Designing a minibinder against a YceI-like protein

The target is a lipid/polyisoprenoid-binding YceI-like domain-containing protein from Rhodobacterales, or possibly one domain of it. The site spans strands, loops and helices.

Target sequence: MKLLFKTITIASAFVAGPVLAADWTLNPDTSHLAYGTVKIDDVGEVNSFTNLSGHVSDDGKVTIDIDLSSVETNIDIRNERMIEYVFRKASRATLTAEIDMDEVTKLDVGASNTFEVDAKLALAGTEVEFHTGMFILRLADDAVMVSTNDMVFISTEDAGVSAGVDKLMELAQLPSITRTVPVTARLMFSLDS

Starting 63-residue binder: NEELEKKIEEVIAKIKKLEKELAEVEKKGSGPKNEEKRLTIIYRLKNAKEHLRVLLRRRRRQQ

Modelled complex:
């Protein structure tokens, strides 16, 4: 009496889960974007945007969106006039850049560095290109802080907003508003899960 | 000096004119058009007062 054993060969397939390259998302509540203005050749003021969003892909493509309706100058009628005459009711400005992700991935927690970036700012139908140094600090395995290392200066003429600034001067009855605008940013990013 | 003193006088006159305009607007009732005009005058008055402070600082430096 021969017992027939059916040999079932179970091939163990390695199911390698996809290697997910993770992106980074801007935290709007802990990020800050400010720009300065000088009026009357002497009176400095700080303005900001209170609503930012942003994304960094795992291959280093940066997109940051600025809600232009969130402009805060601490004078309500000036906020409205910025929106109407300077931004011409455009809803957003978009900053784009490409970075080397080694600047991020090689940082141990608590480590910091500087790197340089070429960026583009699309604002109210005009594009401005600029080069700036950035400071990066690795806060945690899943968190970085990136800031402008110095100020970025944006020309109102290059940004295509000088006519809007002229209108603001007229309505405010000011003798002058500076046409070179210092900009700083602190940007907090979390690693996507 | 003479040009600076002339500018100071012009800004003082502008402040007095804006104060008068503000008083006239505040006598009128509420309404969105009147409120915008009021806020415009208040903002212009703030700027004119800041302008005067700058000019007075310059005058002290020239003495």
């Amino acid at each position: 009496m021969k017992l027939l054993f059916k040999t079932i060969t179970i091939a163990s397939a390695f199911v390698a889960g996809p290697v997910l390259a993770a992106d980074w998302t801007l935290n709007p509540d802990t990020s800050h974007l400010a720009y300065g203005t000088v009026k009357i050749d002497d009176v400095g003021e700080v303005n900001s945007f209170t609503n930012l969003s942003g994304h960094v892909s795992d291959d280093g493509k940066v997109t940051i969106d600025i809600d232009l309706s969130s402009v805060e100058t601490n004078i309500d009628i000036r906020n409205e006039r910025m929106i109407e005459y300077v931004f011409r009711k455009a809803s957003r400005a978009t900053l784009t850049a490409e970075i080397d992700m080694d600047e991020v991935t090689k940082l141990d927690v608590g480590a910091s560095n500087t790197f340089e970036v070429d960026a583009k700012l699309a604002l109210a139908g005009t594009e401005v290109e600029f080069h700036t140094g950035m400071f990066i600090l690795r806060l945690a395995d899943d968190a970085v802080m990136v800031s402008t290392n110095d100020m970025v200066f944006i020309s109102t003429e290059d940004a295509g907003v000088s006519a809007g600034v002229d209108k603001l001067m007229e309505l405010a009855q000011l003798p002058s508003i500076t046409r070179t605008v210092p900009v700083t940013a602190r940007l907090m990013f979390s690693l996507d899960s | 000096n003479e040009e600076l003193e002339k500018k100071i006088e012009e800004v003082i006159a502008k402040i007095k004119k804006l104060e008068k305009e503000l008083a006239e607007v505040e006598k009128k009732g509420s309404g969105p058009k009147n409120e915008e005009k009021r806020l415009t005058i208040i903002y212009r008055l703030k700027n004119a007062k800041e302008h005067l402070r700058v000019l007075l600082r310059r005058r002290r430096r020239q003495q």

All structures and binding outcomes here are computed predictions, not assay measurements. Each step makes substitutions in the template, meaning the best design so far. The binder meets the site mainly through its second helix, which holds every substituted position except 14, on the first.

Does N47R/E50N weaken or strengthen predicted binding? It weakens it greatly. In the template, binder Asn47 hydrogen-bonds to target Lys39 and the Ala172 backbone, while binder Glu50 forms a salt bridge with Lys39. The variant cannot be placed reliably, but adding a positive charge and removing a negative one beside a lysine is plausibly unfavorable.

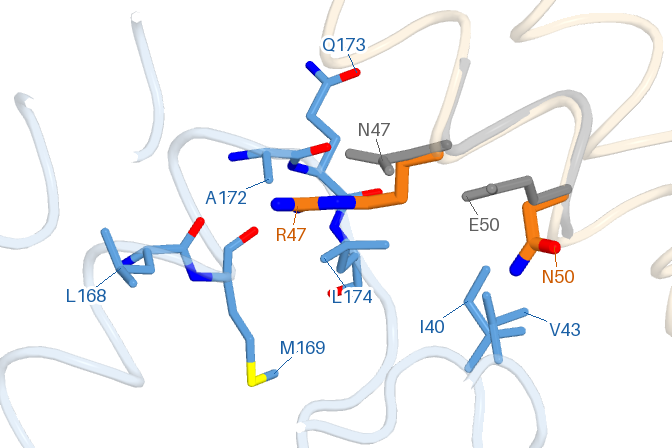
N47R/E50N laid onto the template's pose, with old side chains gray, new ones orange and target residues, including Ile40, Val43, Ala172 and Leu174, blue. Each close-up shows one of several predicted models, with close polar atoms joined by dashes; some don't hold up in repeat predictions, and the text doesn't count them.

Does R44K help, hurt or make no difference? It is predicted to hurt badly. Binder Arg44 hydrogen-bonds to the target's Leu171 backbone and rests against Ala172 and Gln173. Lysine keeps the charge but touches only Gln173, and binder Thr40 also loses its hydrogen bond to target Arg81.

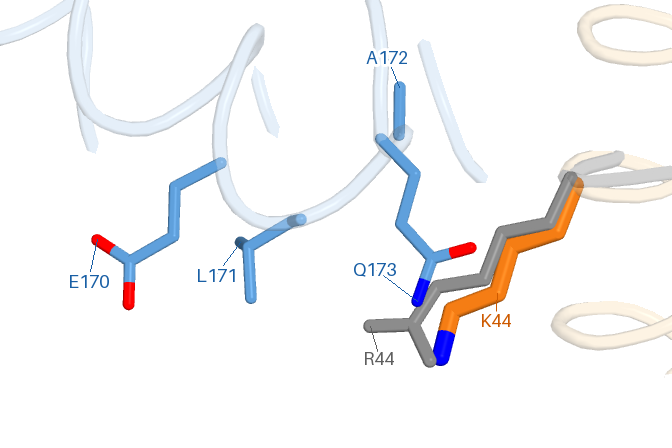
R44K beside target Leu171, Ala172 and Gln173.

Should we expect L39E/K46N/E50I to boost binding? No, expect about the same, so the template stays. Binder position 39 still only grazes target Ile77. Asn46 gives up contact with target Ile75 but removes a positive charge near Lys39, and Ile50 trades the Lys39 salt bridge for nonpolar contact with target Ile40 and Val43. Binder Arg58 gains a salt bridge to Asp42, while binder Tyr43 loses a hydrogen bond to Arg78. Gains and losses may cancel.

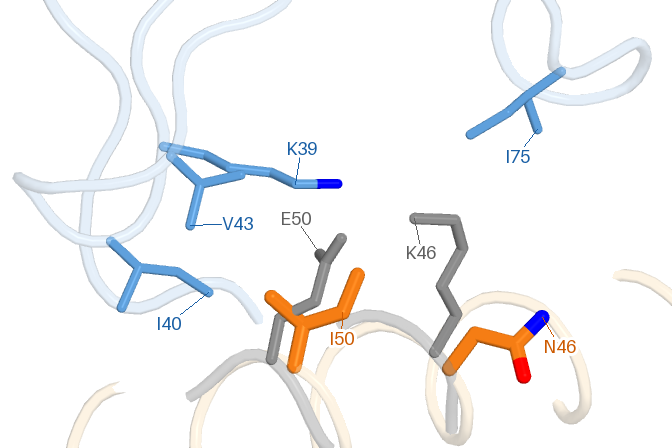
E50I and K46N with target Lys39, Ile40, Val43 and Ile75.

Is the L39A variant predicted to bind worse than the template? No, better, and it becomes the template. Binder Leu39 only brushes target Ile77, whereas alanine sits against it. The smaller side chain probably lets the helix settle closer.

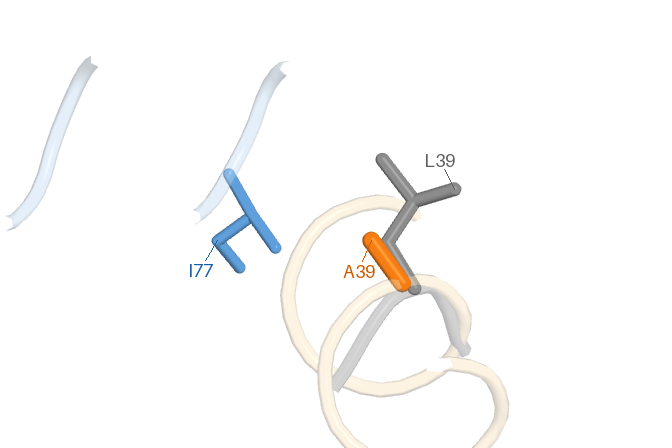
L39A beside target Ile77.

Does K14H/T40D weaken or strengthen modelled binding? It strengthens it, and both substitutions are kept. Binder His14 hydrogen-bonds to target Gln173, whose backbone Lys14 had bonded. Binder Asp40 turns threonine's hydrogen bond with target Arg81 into a salt bridge. Charge pairing is an appealing explanation, but this step cannot divide the credit.

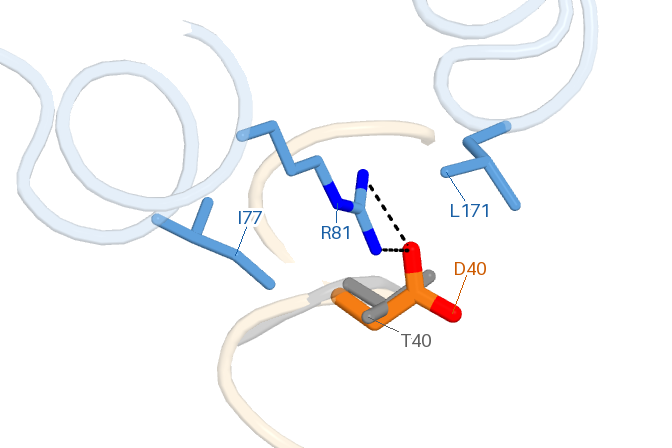
T40D with target Ile77, Arg81 and Leu171.

How does R44Y/V54A/R57K rate: helpful, harmful or neutral? Very harmful, by prediction, with no trustworthy bound structure. The variant removes binder Arg44's bond to the target's Leu171 backbone, trims Val54 where it meets target Ile40 and Asp42, and replaces the arginine paired with Asp42. Any of these could contribute.

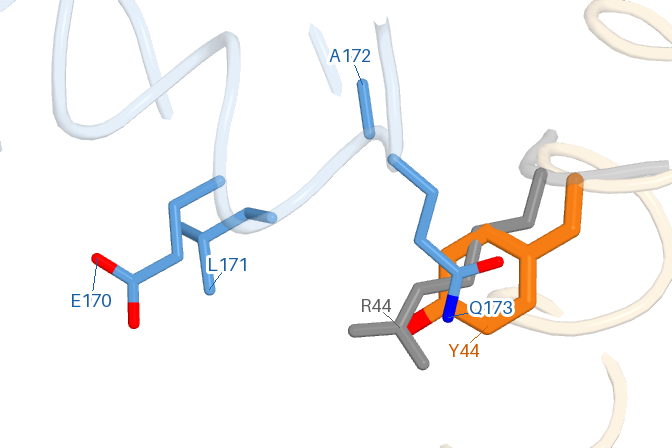
R44Y near target Leu171, Ala172 and Gln173.

Should we expect Y43R/R44K/E50K to improve binding? No, expect a steep decline. Binder Tyr43 had nestled among target Ile75, Ile77, Arg78 and Ala172, and Glu50 had paired with target Lys39. The variant's placement is uncertain, but new positive charges facing Arg78 and Lys39 probably repel them, and Arg44 is lost too.

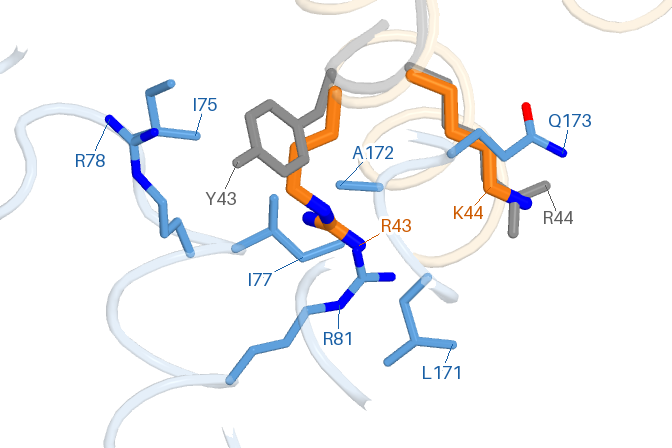
Y43R/R44K laid onto the template's pose, near target Ile75, Ile77, Arg78 and Gln173.

Is E36Y/R44K/H51I a poorer predicted binder than the template? No, it is better, and all three substitutions carry forward. Binder Glu36 hardly reached target Ile77, whereas tyrosine lies against it and hydrogen-bonds to Arg81. Binder Ile51 keeps histidine's contacts with target Ile40 and Pro175, offering them a fully nonpolar surface. Lys44 again touches only Gln173. Since R44K alone hurt earlier, its companions or the updated template probably compensate.

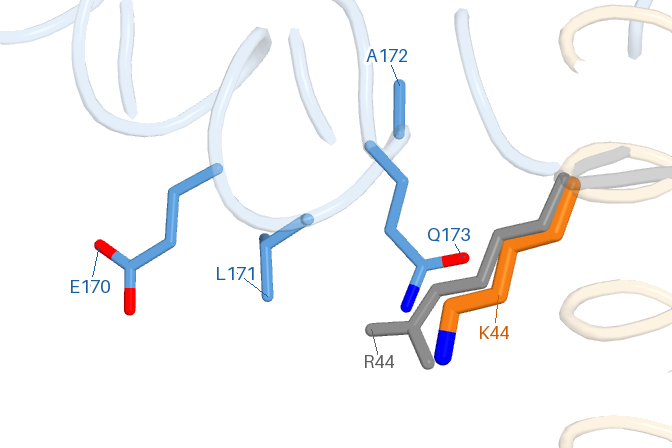
R44K with target Leu171, Ala172 and Gln173.

Does D40E weaken or strengthen computed binding? It weakens it sharply. Binder Glu40 forms a salt bridge with target Arg81 just as aspartate does, so the contacts do not explain the loss. The extra methylene may fit the space poorly.

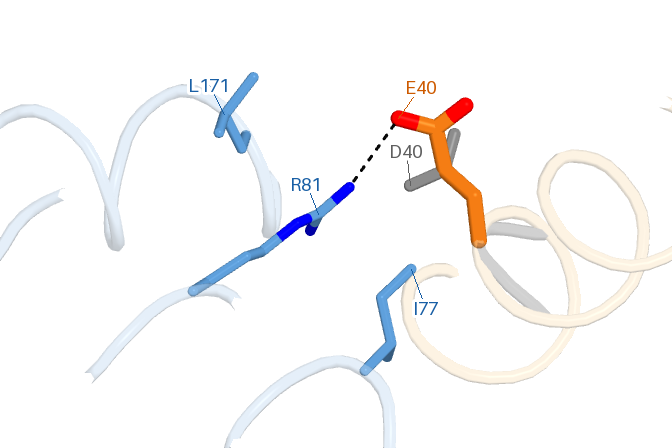
D40E with target Ile77, Arg81 and Leu171.

Is Y36F/R57F a help, a hindrance or neither? A large hindrance, in the prediction. Binder Phe36 still meets target Ile77 but lacks the hydroxyl that bonded to Arg81. Binder Phe57 loses the salt bridge to target Asp42 and finds no lasting partner. Binder Asp40 gains contact with Ile77, apparently too little to offset these polar losses.

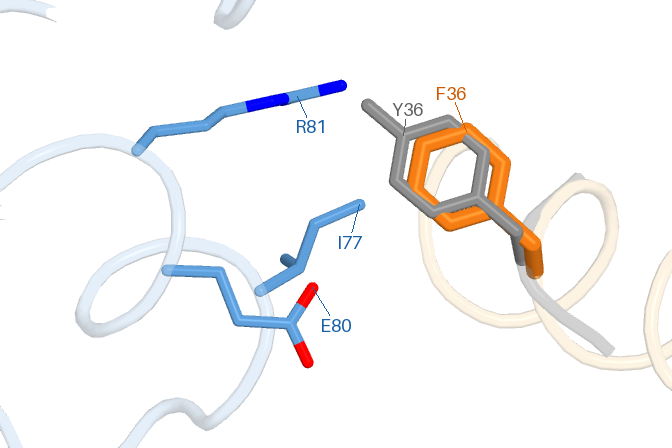
Y36F beside target Ile77, Glu80 and Arg81.

Should we expect a boost from D40L/Y43F/K44Y? No, expect a large drop, with no dependable placement on the target. Binder Leu40 cannot form a salt bridge with target Arg81, Phe43 lacks tyrosine's hydroxyl, and Tyr44 puts a ring where lysine met target Gln173. The lost charge pair is a likely cause, though it is not isolated.

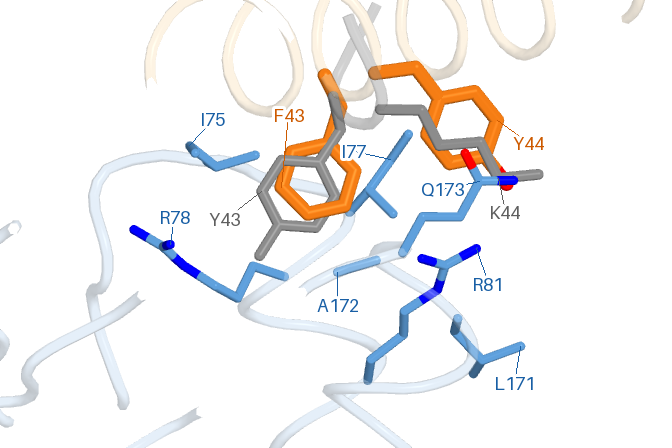
Y43F/K44Y near target Ile75, Ile77, Arg78 and Gln173.

Is Y36L/V54N/R58K expected to bind worse than the template? Yes, much worse. Binder Leu36 touches target Ile77 but cannot bond to Arg81. Asn54 hydrogen-bonds to target Asp42 but gives up valine's contact with Ile40, and Lys58 loses arginine's faint touch there. Binder Glu50 also moves away from target Val43 and Glu45. The new hydrogen bond seems a poor exchange.

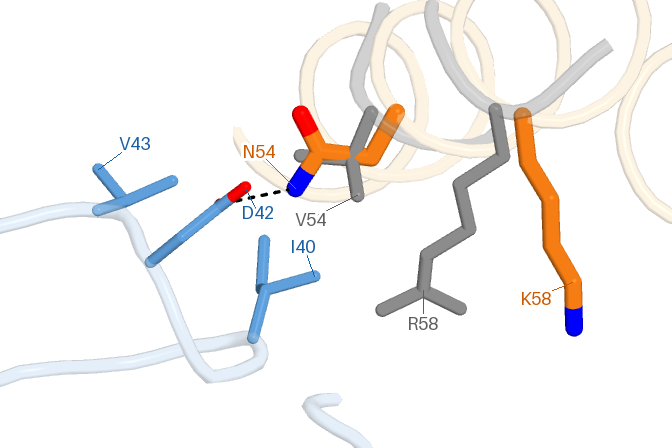
V54N/R58K with target Ile40, Asp42 and Val43.

Does Y36M/R57M/R58K weaken or strengthen predicted binding? It weakens it. Binder Met36 only skims target Ile77 and has no bond to Arg81, Met57 drops the salt bridge to target Asp42, and Lys58 makes no stable contact. The contacts do not show why this costs less than Y36F/R57F, which loses the same polar links.

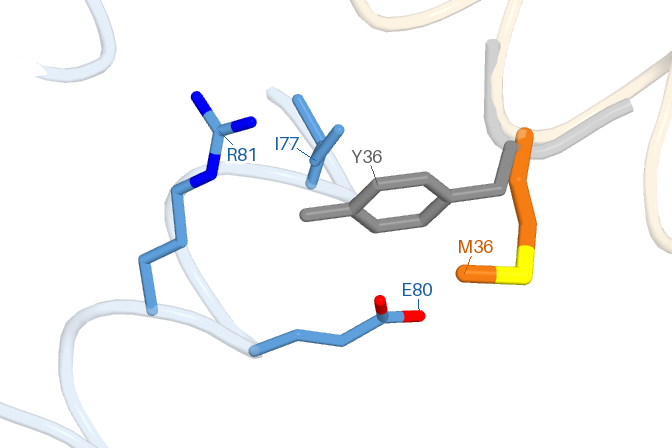
Y36M beside target Ile77, Glu80 and Arg81.

Does Y43H/N47A/V54A help, hurt or leave things unchanged? It is predicted to hurt greatly. Each side chain shrinks and loses something: binder His43 no longer reaches target Ala172, Ala47 keeps Leu174 but cannot bond to Lys39 or the Ala172 backbone, and Ala54 leaves target Ile40. Contact between binder Ala39 and target Ile77 and a new salt bridge from binder Lys46 to target Glu45 evidently fall short.

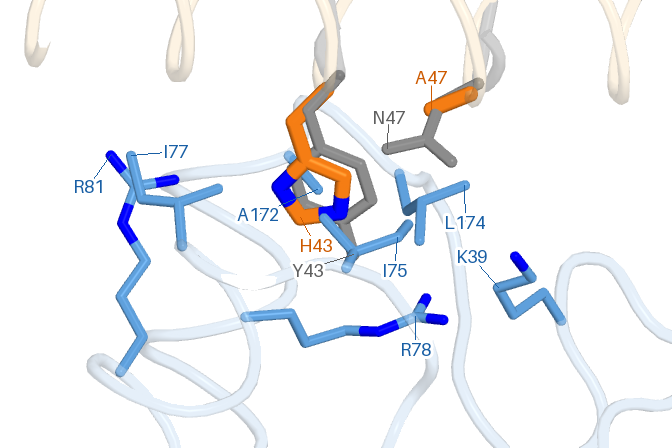
Y43H/N47A among target Lys39, Ile75, Ile77, Arg78, Ala172 and Leu174.

Should we expect D40T to boost binding? No, expect a large decline. Restoring threonine at binder position 40 reduces the salt bridge with target Arg81 to a hydrogen bond. Together with D40E, this suggests that both aspartate's charge and its short reach matter.

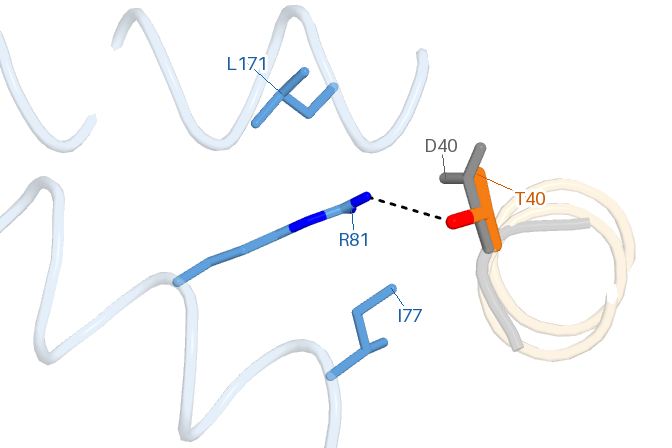
D40T with target Ile77, Arg81 and Leu171.

Is the N47Q/R58Q variant worse in modelled binding? Yes, far worse. Binder Gln47 still bonds to target Lys39 and touches Ala172 and Leu174, but misses the Ala172 backbone bond, perhaps because it is too long. Gln58 loses a marginal contact with target Ile40. Binder Ile51 gains contact with target Leu174 and binder Lys46 moves away from Lys39, without rescuing the variant.

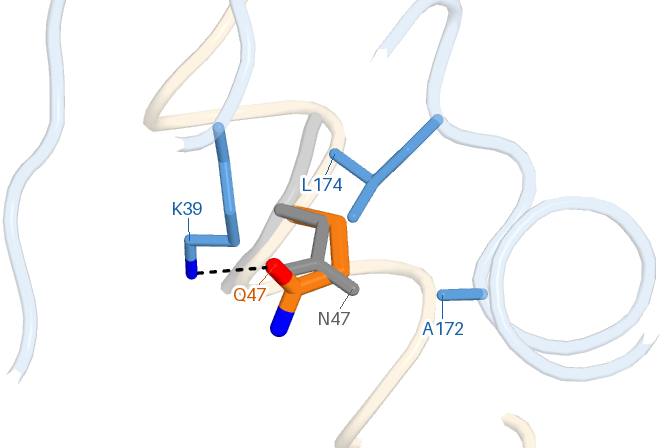
N47Q with target Lys39, Ala172 and Leu174.

The best design overall is K14H/E36Y/L39A/T40D/R44K/H51I, predicted to bind far better than the start, with a confidently modelled interface.

Final sequence: NEELEKKIEEVIAHIKKLEKELAEVEKKGSGPKNEYKRADIIYKLKNAKEILRVLLRRRRRQQ

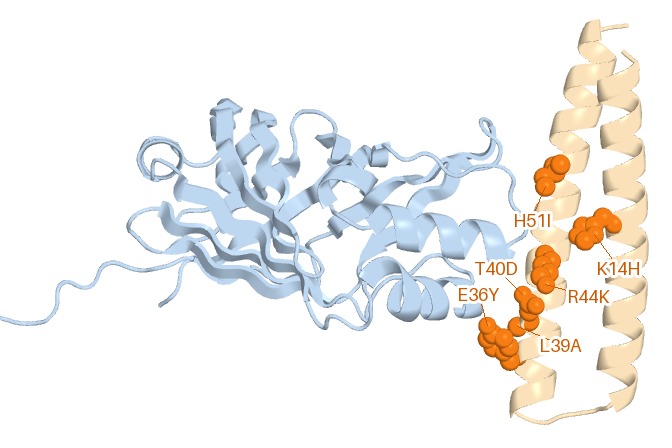
The final complex, with the target pale blue, the binder pale orange and side chains that differ from the start as orange spheres.

The predictions favor a helix that covers the target's nonpolar patches and pairs with the charges around them. Near target Ile77 and Arg81, they favor aspartate at binder position 40, a small residue at 39, and tyrosine at 36, which serves both target residues. In the middle, binder Tyr43 covers target Ile75, Ile77, Arg78 and Ala172, while Asn47 links target Lys39 to the Ala172 backbone. Farther along, nonpolar binder residues at 51 and 54 cover target Ile40, and Arg57 pairs with Asp42. Binder His14 and Lys44 meet target Gln173, although arginine is favored at 44 when compared alone. Binder Glu50 pairs with target Lys39, but isoleucine is tolerated there alongside other changes.

The predictions argue most directly against lengthening or neutralizing binder Asp40. With less certainty, since these substitutions came in groups, they also disfavor positive charges at binder positions 43, 47 and 50, tyrosine at 44, smaller or polar residues at 54, and replacing Tyr36, Tyr43, Asn47 or Arg57.